# Substitutions in an antibody Fv against ParM

The target, chromosome segregation protein ParM from Gammaproteobacteria: MVKTRFSRNQNDALFILALLETKQFNGAVPVAKMRTMISQPRDGELDASNFRKSLHALEDKGCIELLRARDLSLAAKLTRVGRHQAAKVYRERTGKELDVPPVDDEQMTIFDNED

The starting Fv: VH: QVQLVESGGGVVQPGRSLRLSCASSGFTYFWYDDHWVRQPPGKGLEWVAFIDEFFGLKYYSDSVKGRFTISRDNSKNTVYLQMNSLRAEDTALYYCARVYISIERPGEEYYWGQGTLVTVSS VL: EIVLTQSPSSLSASVQDRVTITCRASQVKSSNIAWFQQKPGKAPKLLIYAASNLQSGVPSRFRGSGSGTDFTLTISSLQPEDFATYYCQQDKSSPYTFGGGTKVDIK

Backbone model:
Amino acid sequence: MVKTRFSRNQNDALFILALLETKQFNGAVPVAKMRTMISQPRDGELDASNFRKSLHALEDKGCIELLRARDLSLAAKLTRVGRHQAAKVYRERTGKELDVPPVDDEQMTIFDNED
Amino acid sequence: QVQLVESGGGVVQPGRSLRLSCASSGFTYFWYDDHWVRQPPGKGLEWVAFIDEFFGLKYYSDSVKGRFTISRDNSKNTVYLQMNSLRAEDTALYYCARVYISIERPGEEYYWGQGTLVTVSS
Amino acid sequence: EIVLTQSPSSLSASVQDRVTITCRASQVKSSNIAWFQQKPGKAPKLLIYAASNLQSGVPSRFRGSGSGTDFTLTISSLQPEDFATYYCQQDKSSPYTFGGGTKVDIK
Repeated sequence: MVKTRFSRNQNDALFILALLETKQFNGAVPVAKMRTMISQPRDGELDASNFRKSLHALEDKGCIELLRARDLSLAAKLTRVGRHQAAKVYRERTGKELDVPPVDDEQMTIFDNED
Repeated sequence: QVQLVESGGGVVQPGRSLRLSCASSGFTYFWYDDHWVRQPPGKGLEWVAFIDEFFGLKYYSDSVKGRFTISRDNSKNTVYLQMNSLRAEDTALYYCARVYISIERPGEEYYWGQGTLVTVSS
Repeated sequence: EIVLTQSPSSLSASVQDRVTITCRASQVKSSNIAWFQQKPGKAPKLLIYAASNLQSGVPSRFRGSGSGTDFTLTISSLQPEDFATYYCQQDKSSPYTFGGGTKVDIK
């Protein structure tokens, strides 16, 4: 079995996205703002190019959707798949559960049909 | 040293308005939420509203929705609670609180002010 | 909206007693419960976060337990400084509802 690995920057991004969902935020989160938030507790600012590469890799894993604004800046949203990893990171860091539907409609449909 | 200081409380008549302030200092954290929590004399804690630091997302309890507005002026490190159409049941000690959740470590931190008293009476 | 029902609403106890306070959530399925202590004339103080985690600087005689909908705060040997009012709070989603409080008085 191959385990999907996530970098520190990827997990920090997933955590930010999860935290905003607990506030019922519906929009995409600007990548530049995420970089600023992650950089604050560190010695020095994250390199913008390296951070964008980390988020593209996270999108390739199916965990986020990257979107372009009119000014061509990037923003990110969780996918259904990414929400599971985000909930795991949120639980590990806060001890709390993300307020996420227990099973998506596709999973619920499979389970409900067999009942 | 981190500090939250409320001000702006007082005695006002029903139907009037009042603005509370919560001034913050000494905080170096990157992400937090600011809350208003009130406590009527001799009664329990009641959550009122919060505003988040980065997006300005605002949420209100049903008891104040439509009458109270939370806002933040980052240039002054101050959170406000504009209270309109005040009622006797709004009489309470109003606390501001700041909640910080670490991105990198388990745990959370709560910081509270001393409270400012609002009395709404005829 | 999540309703938090604390019981008892008040109790009397002696120094060194074991005290147990309960908080029942109408909808919480996880550990998103915090416990606060409030002394007269003072702001609340966080004791327990995420149902069972002791906040830094809080004496180890305080313990939180439970999950899902039923949560407890236990003080294993009550001290004079522990006479206060205790509140649970759910912090899973807004509104961040408090329980009604439990006043712990000296017997």

The site runs from a largely hydrophobic target patch (Phe15, Ile16, Leu20, Phe25, Met37), edged by Lys23, to a loop carrying Lys96. Binder residues are marked heavy or light and numbered sequentially along each chain. All structures and binding outcomes here come from a model, and none is measured. Each variant is compared with the reference, the best design so far.

## Heavy F55T, heavy Y59W and light S94D

Problem: Do these substitutions impair binding?

Solution: Yes, predicted binding is impaired. In the reference, heavy Phe55 nestles among target Leu20, Phe25 and Val29, heavy Tyr59 hydrogen-bonds to the target Lys23 backbone, and light Ser94 grazes target Gln24. The variant cannot be placed reliably, but threonine may be too small for that hydrophobic patch.

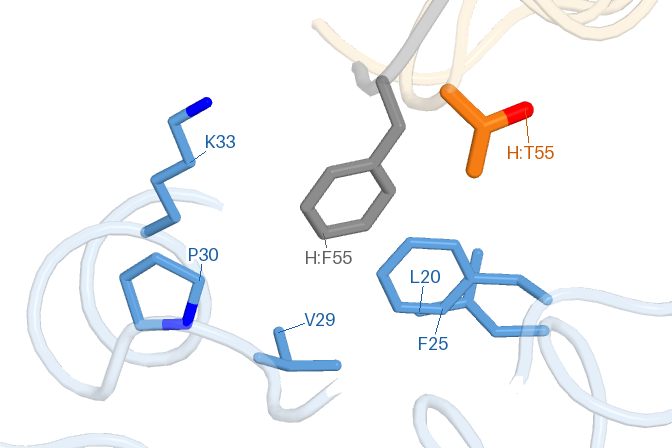
Heavy F55T by target Leu20, Phe25 and Val29, with the old side chain gray, the new orange and target residues blue. Only one of the repeated predictions is pictured each time, with dashes for its possible hydrogen bonds; some don't hold up in repeat predictions, and the text doesn't count them.

## Heavy D52N, F54P and Y59F

Problem: Explain what these substitutions do to binding.

Solution: They leave predicted binding about unchanged. Heavy Asn52 and Phe59 largely release target Lys23. Heavy Pro54 loses packing against target Lys33 and Met37 but keeps the backbone hydrogen bond to Lys33. The lost contacts seem dispensable here.

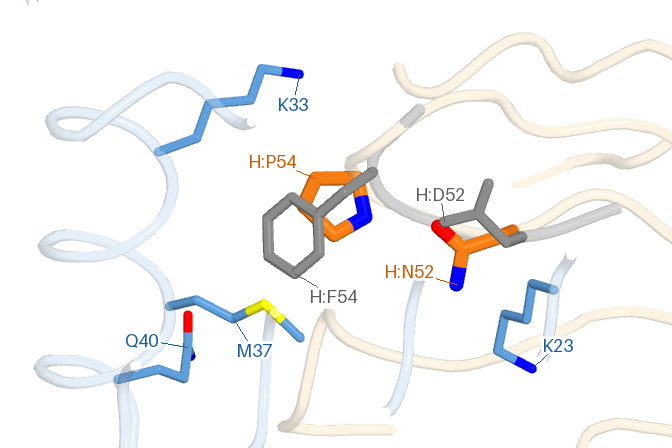
Heavy F54P and D52N with target Lys23, Lys33 and Met37.

## Heavy F54I and light N32K

Problem: Say what this pair does to the interaction.

Solution: It greatly loosens the modelled interaction, leaving no dependable pose. Light Asn32 normally rests against target Lys96 and hydrogen-bonds to the target Glu97 backbone. A lysine there may repel Lys96, though replacing heavy Phe54 beside target Met37 could contribute.

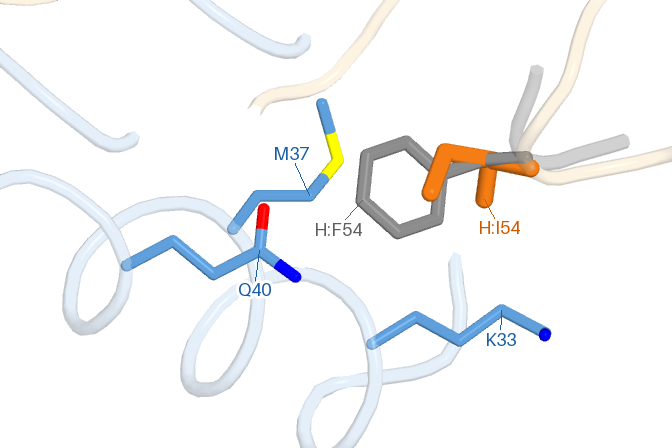
Heavy F54I with target Lys33, Met37 and Gln40.

## Heavy I103R and light D91W

Problem: Does this pair impair binding?

Solution: Yes, predicted binding is severely impaired, and the placement is uncertain. Arginine puts a charge where heavy Ile103 meets target Phe15 and Ile16, while bulky tryptophan removes the salt bridge from light Asp91 to target Lys96. Either could be responsible.

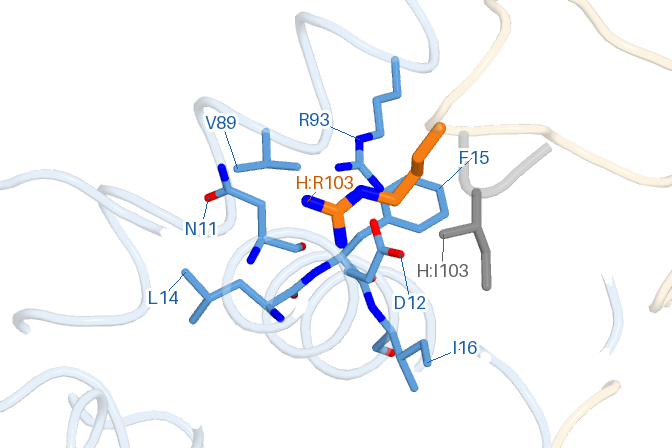
Heavy I103R laid onto the reference pose, with target Asp12, Phe15 and Ile16.

## Light Y49F, D91N and S94Q

Problem: Explain how these substitutions affect binding.

Solution: Computed binding stays about the same. Light Asn91 trades the salt bridge with target Lys96 for a hydrogen bond, suggesting that a neutral polar partner can serve. Light Gln94 gains a hydrogen bond to target Gln24, and light position 49 still only brushes target Thr94.

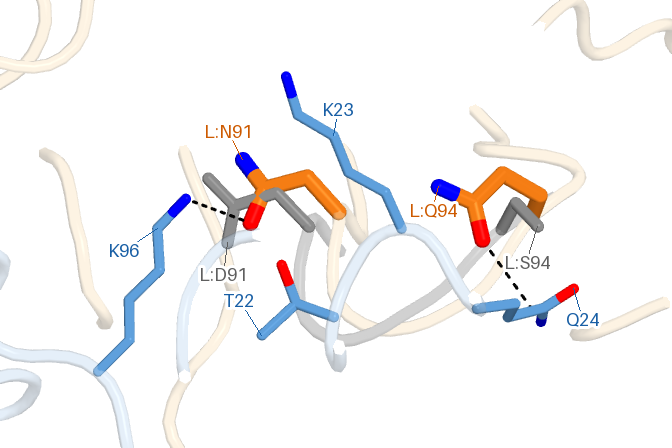
Light S94Q and D91N with target Gln24 and Lys96.

## Heavy D52E and light S31D

Problem: Say what these substitutions do to the interaction.

Solution: Nothing notable; the predicted interaction holds. Heavy Glu52 keeps its negative charge against target Lys23. Light position 31 loses its hydrogen bond to the target Gly95 backbone, at little apparent cost.

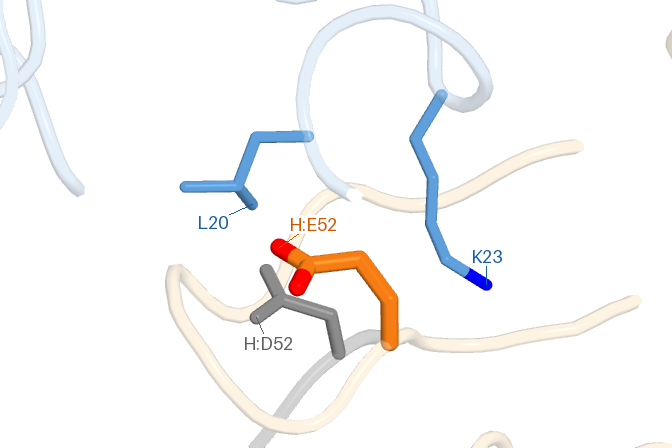
Heavy D52E with target Leu20 and Lys23.

## Heavy F30Y and I103M

Problem: Do these substitutions impair binding?

Solution: No; predicted binding is left intact. Heavy Met103, hydrophobic like isoleucine, preserves the packing against target Asp12, Phe15 and Ile16 and the backbone hydrogen bond to target Arg93. Heavy Tyr30 gives up most contact with target Gln40 and Pro41.

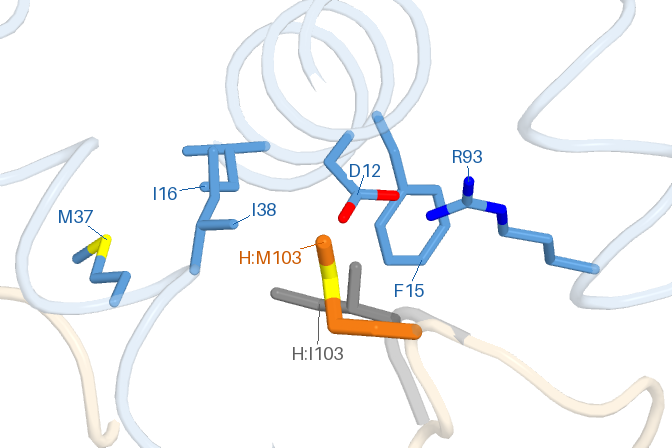
Heavy I103M with target Phe15, Ile16 and Arg93.

## Heavy L57R and light N32I

Problem: Explain what this pair does to binding.

Solution: It sharply impairs predicted binding, and no trustworthy pose emerges. Heavy Leu57 lies against target Lys23 and Phe25, where arginine may suffer charge repulsion. Isoleucine also lacks the polar side chain that light Asn32 offers the target Glu97 backbone. The two effects cannot be separated.

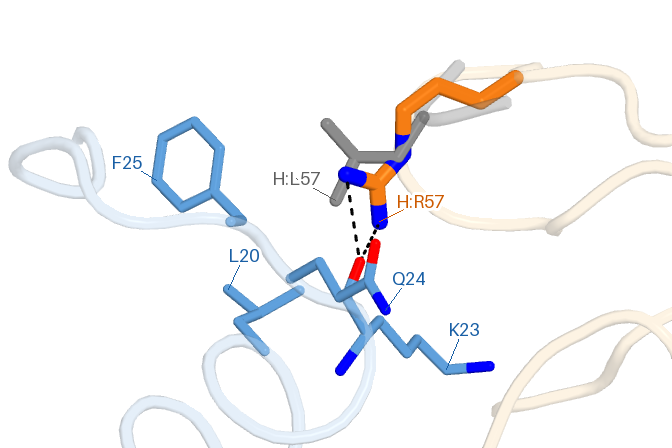
Heavy L57R with target Lys23 and Phe25.

## Heavy L57Y and I103L

Problem: Say what this pair does to the interaction.

Solution: It tightens the predicted interaction, and this variant replaces the starting design as the reference. Heavy Leu103 leaves target Asp12 and reaches target Met37 and Ile38 while keeping Phe15 and Ile16, plausibly a better setting for a nonpolar side chain. Heavy Tyr57 releases target Lys23 and sets its ring against target Phe25. Either or both may help.

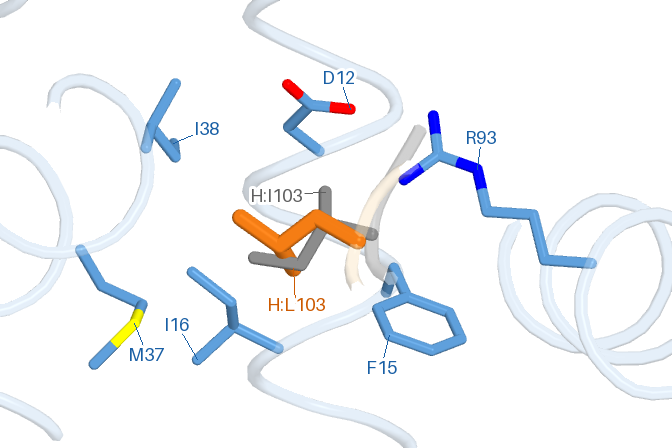
Heavy I103L with target Phe15, Ile16, Met37 and Ile38.

## Heavy F55D, light Y49R and light Y96N

Problem: Do these substitutions impair binding?

Solution: Yes, binding is predicted to be far weaker, with no reliable placement. Heavy Phe55 contacts target Ile16, Leu20 and Val29, where burying aspartate would probably be costly. Both light tyrosines only skim the target, but they may support the Fv's own structure.

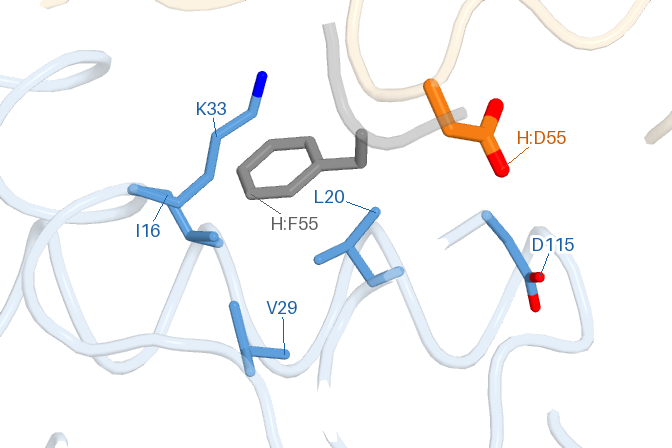
Heavy F55D with target Ile16, Leu20 and Val29.

## Heavy Y29F, E104Y and P106I

Problem: Explain what these substitutions do to binding.

Solution: They enhance predicted binding, and all three join the reference. Heavy Tyr104 exchanges a salt bridge with target Arg8 for hydrogen bonds to target Arg8 and Asp12, plus packing against Asp12 and Arg93. A neutral polar ring may suit these mixed charges. Heavy Ile106 settles against target Thr94, while heavy Phe29 loses contact with target Gln40. No single substitution can be credited.

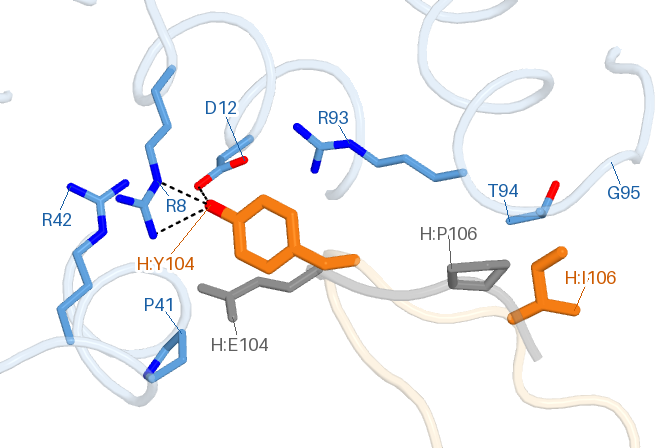
Heavy E104Y and P106I with target Arg8, Asp12, Arg93 and Thr94.

## Heavy D33N and Y59K

Problem: Say what this pair does to the interaction.

Solution: It loosens the computed interaction. Target Lys23 loses its salt bridges with heavy positions 33 and 52, although heavy Asn33 offers a hydrogen bond. Heavy Lys59 still touches target Gln24 but adds positive charge nearby. Poorer charge pairing is a likely cause.

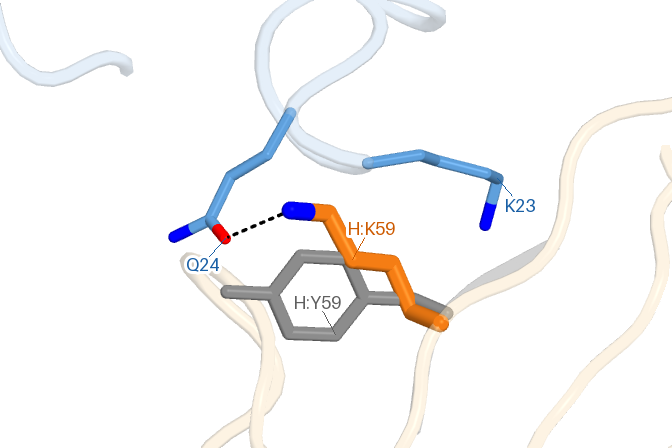
Heavy Y59K with target Lys23 and Gln24.

## Light S30R and S31N

Problem: Does this pair impair binding?

Solution: Yes, modelled binding is impaired. Light Arg30 gains a salt bridge with target Asp99, and light Asn31 hydrogen-bonds to the backbone of target Gly95 and Glu97. Light Asn32, however, loses its packing against target Lys96 and Glu97. That loss may matter, but the contacts do not clearly explain the result.

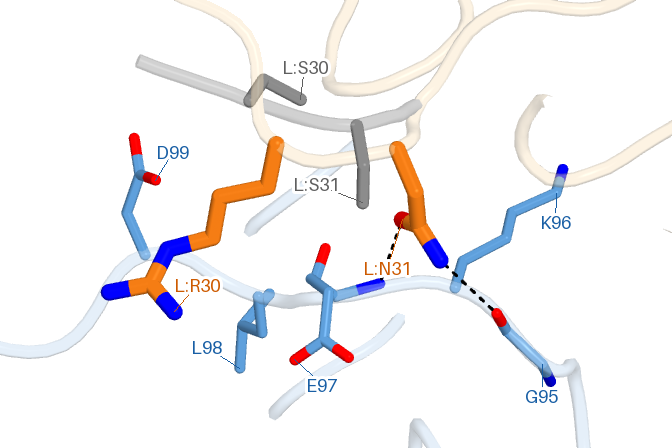
Light S31N and S30R with target Gly95 through Asp99.

## Heavy D52N and Y57L

Problem: Explain how this pair affects binding.

Solution: It impairs predicted binding. Heavy Asn52 loses the salt bridge with target Lys23, heavy Leu57 contacts target Lys23 instead of Leu20, and heavy Trp31, Phe55 and Leu103 all release target Ile16. D52N is tolerated in the earlier variant, whose reference lacks that bridge, so its cost may depend on context, or Y57L may be responsible.

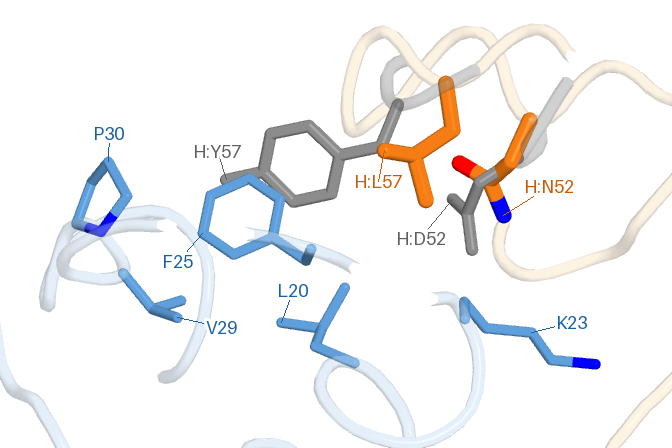
Heavy Y57L and D52N with target Leu20, Lys23 and Phe25.

## The final design

The best design carries heavy Y29F, L57Y, I103L, E104Y and P106I. It is predicted to bind far better than the start, with moderate confidence in its modelled interface.

Its sequence: VH: QVQLVESGGGVVQPGRSLRLSCASSGFTFFWYDDHWVRQPPGKGLEWVAFIDEFFGYKYYSDSVKGRFTISRDNSKNTVYLQMNSLRAEDTALYYCARVYISLYRIGEEYYWGQGTLVTVSS VL: EIVLTQSPSSLSASVQDRVTITCRASQVKSSNIAWFQQKPGKAPKLLIYAASNLQSGVPSRFRGSGSGTDFTLTISSLQPEDFATYYCQQDKSSPYTFGGGTKVDIK

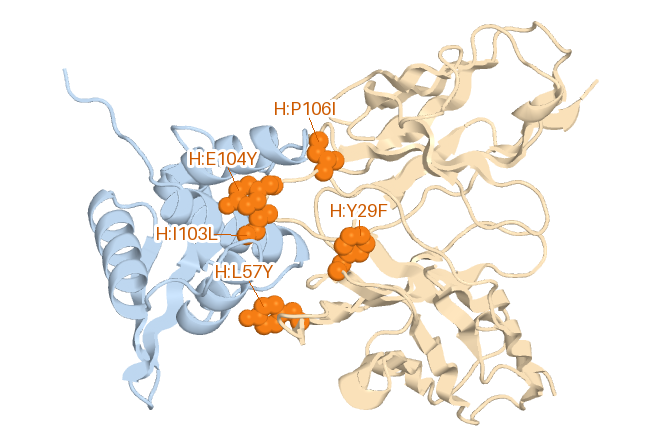
The whole final complex, with the target pale blue, the binder pale orange and side chains that differ from the start as orange spheres.

## What this target wants from a binder

The predictions favor hydrophobic cover over target Phe15, Ile16, Leu20, Phe25 and Met37, supplied by aromatic rings at heavy 31, 55 and 57 and leucine at heavy 103. They also favor heavy Tyr104 against target Arg8 and Asp12, together with heavy Ile106 against target Thr94.

The target's Lys23 appears best served by acids at heavy 33 and 52, and its Lys96 by heavy Glu108, light Asn32 and aspartate or asparagine at light 91.

The predictions disfavor variants with small polar residues at heavy 55, arginine at heavy 103, bulk at light 91, replacement of light Asn32, or new positive charge near either lysine. Because every variant combines substitutions, each single-position preference remains an inference.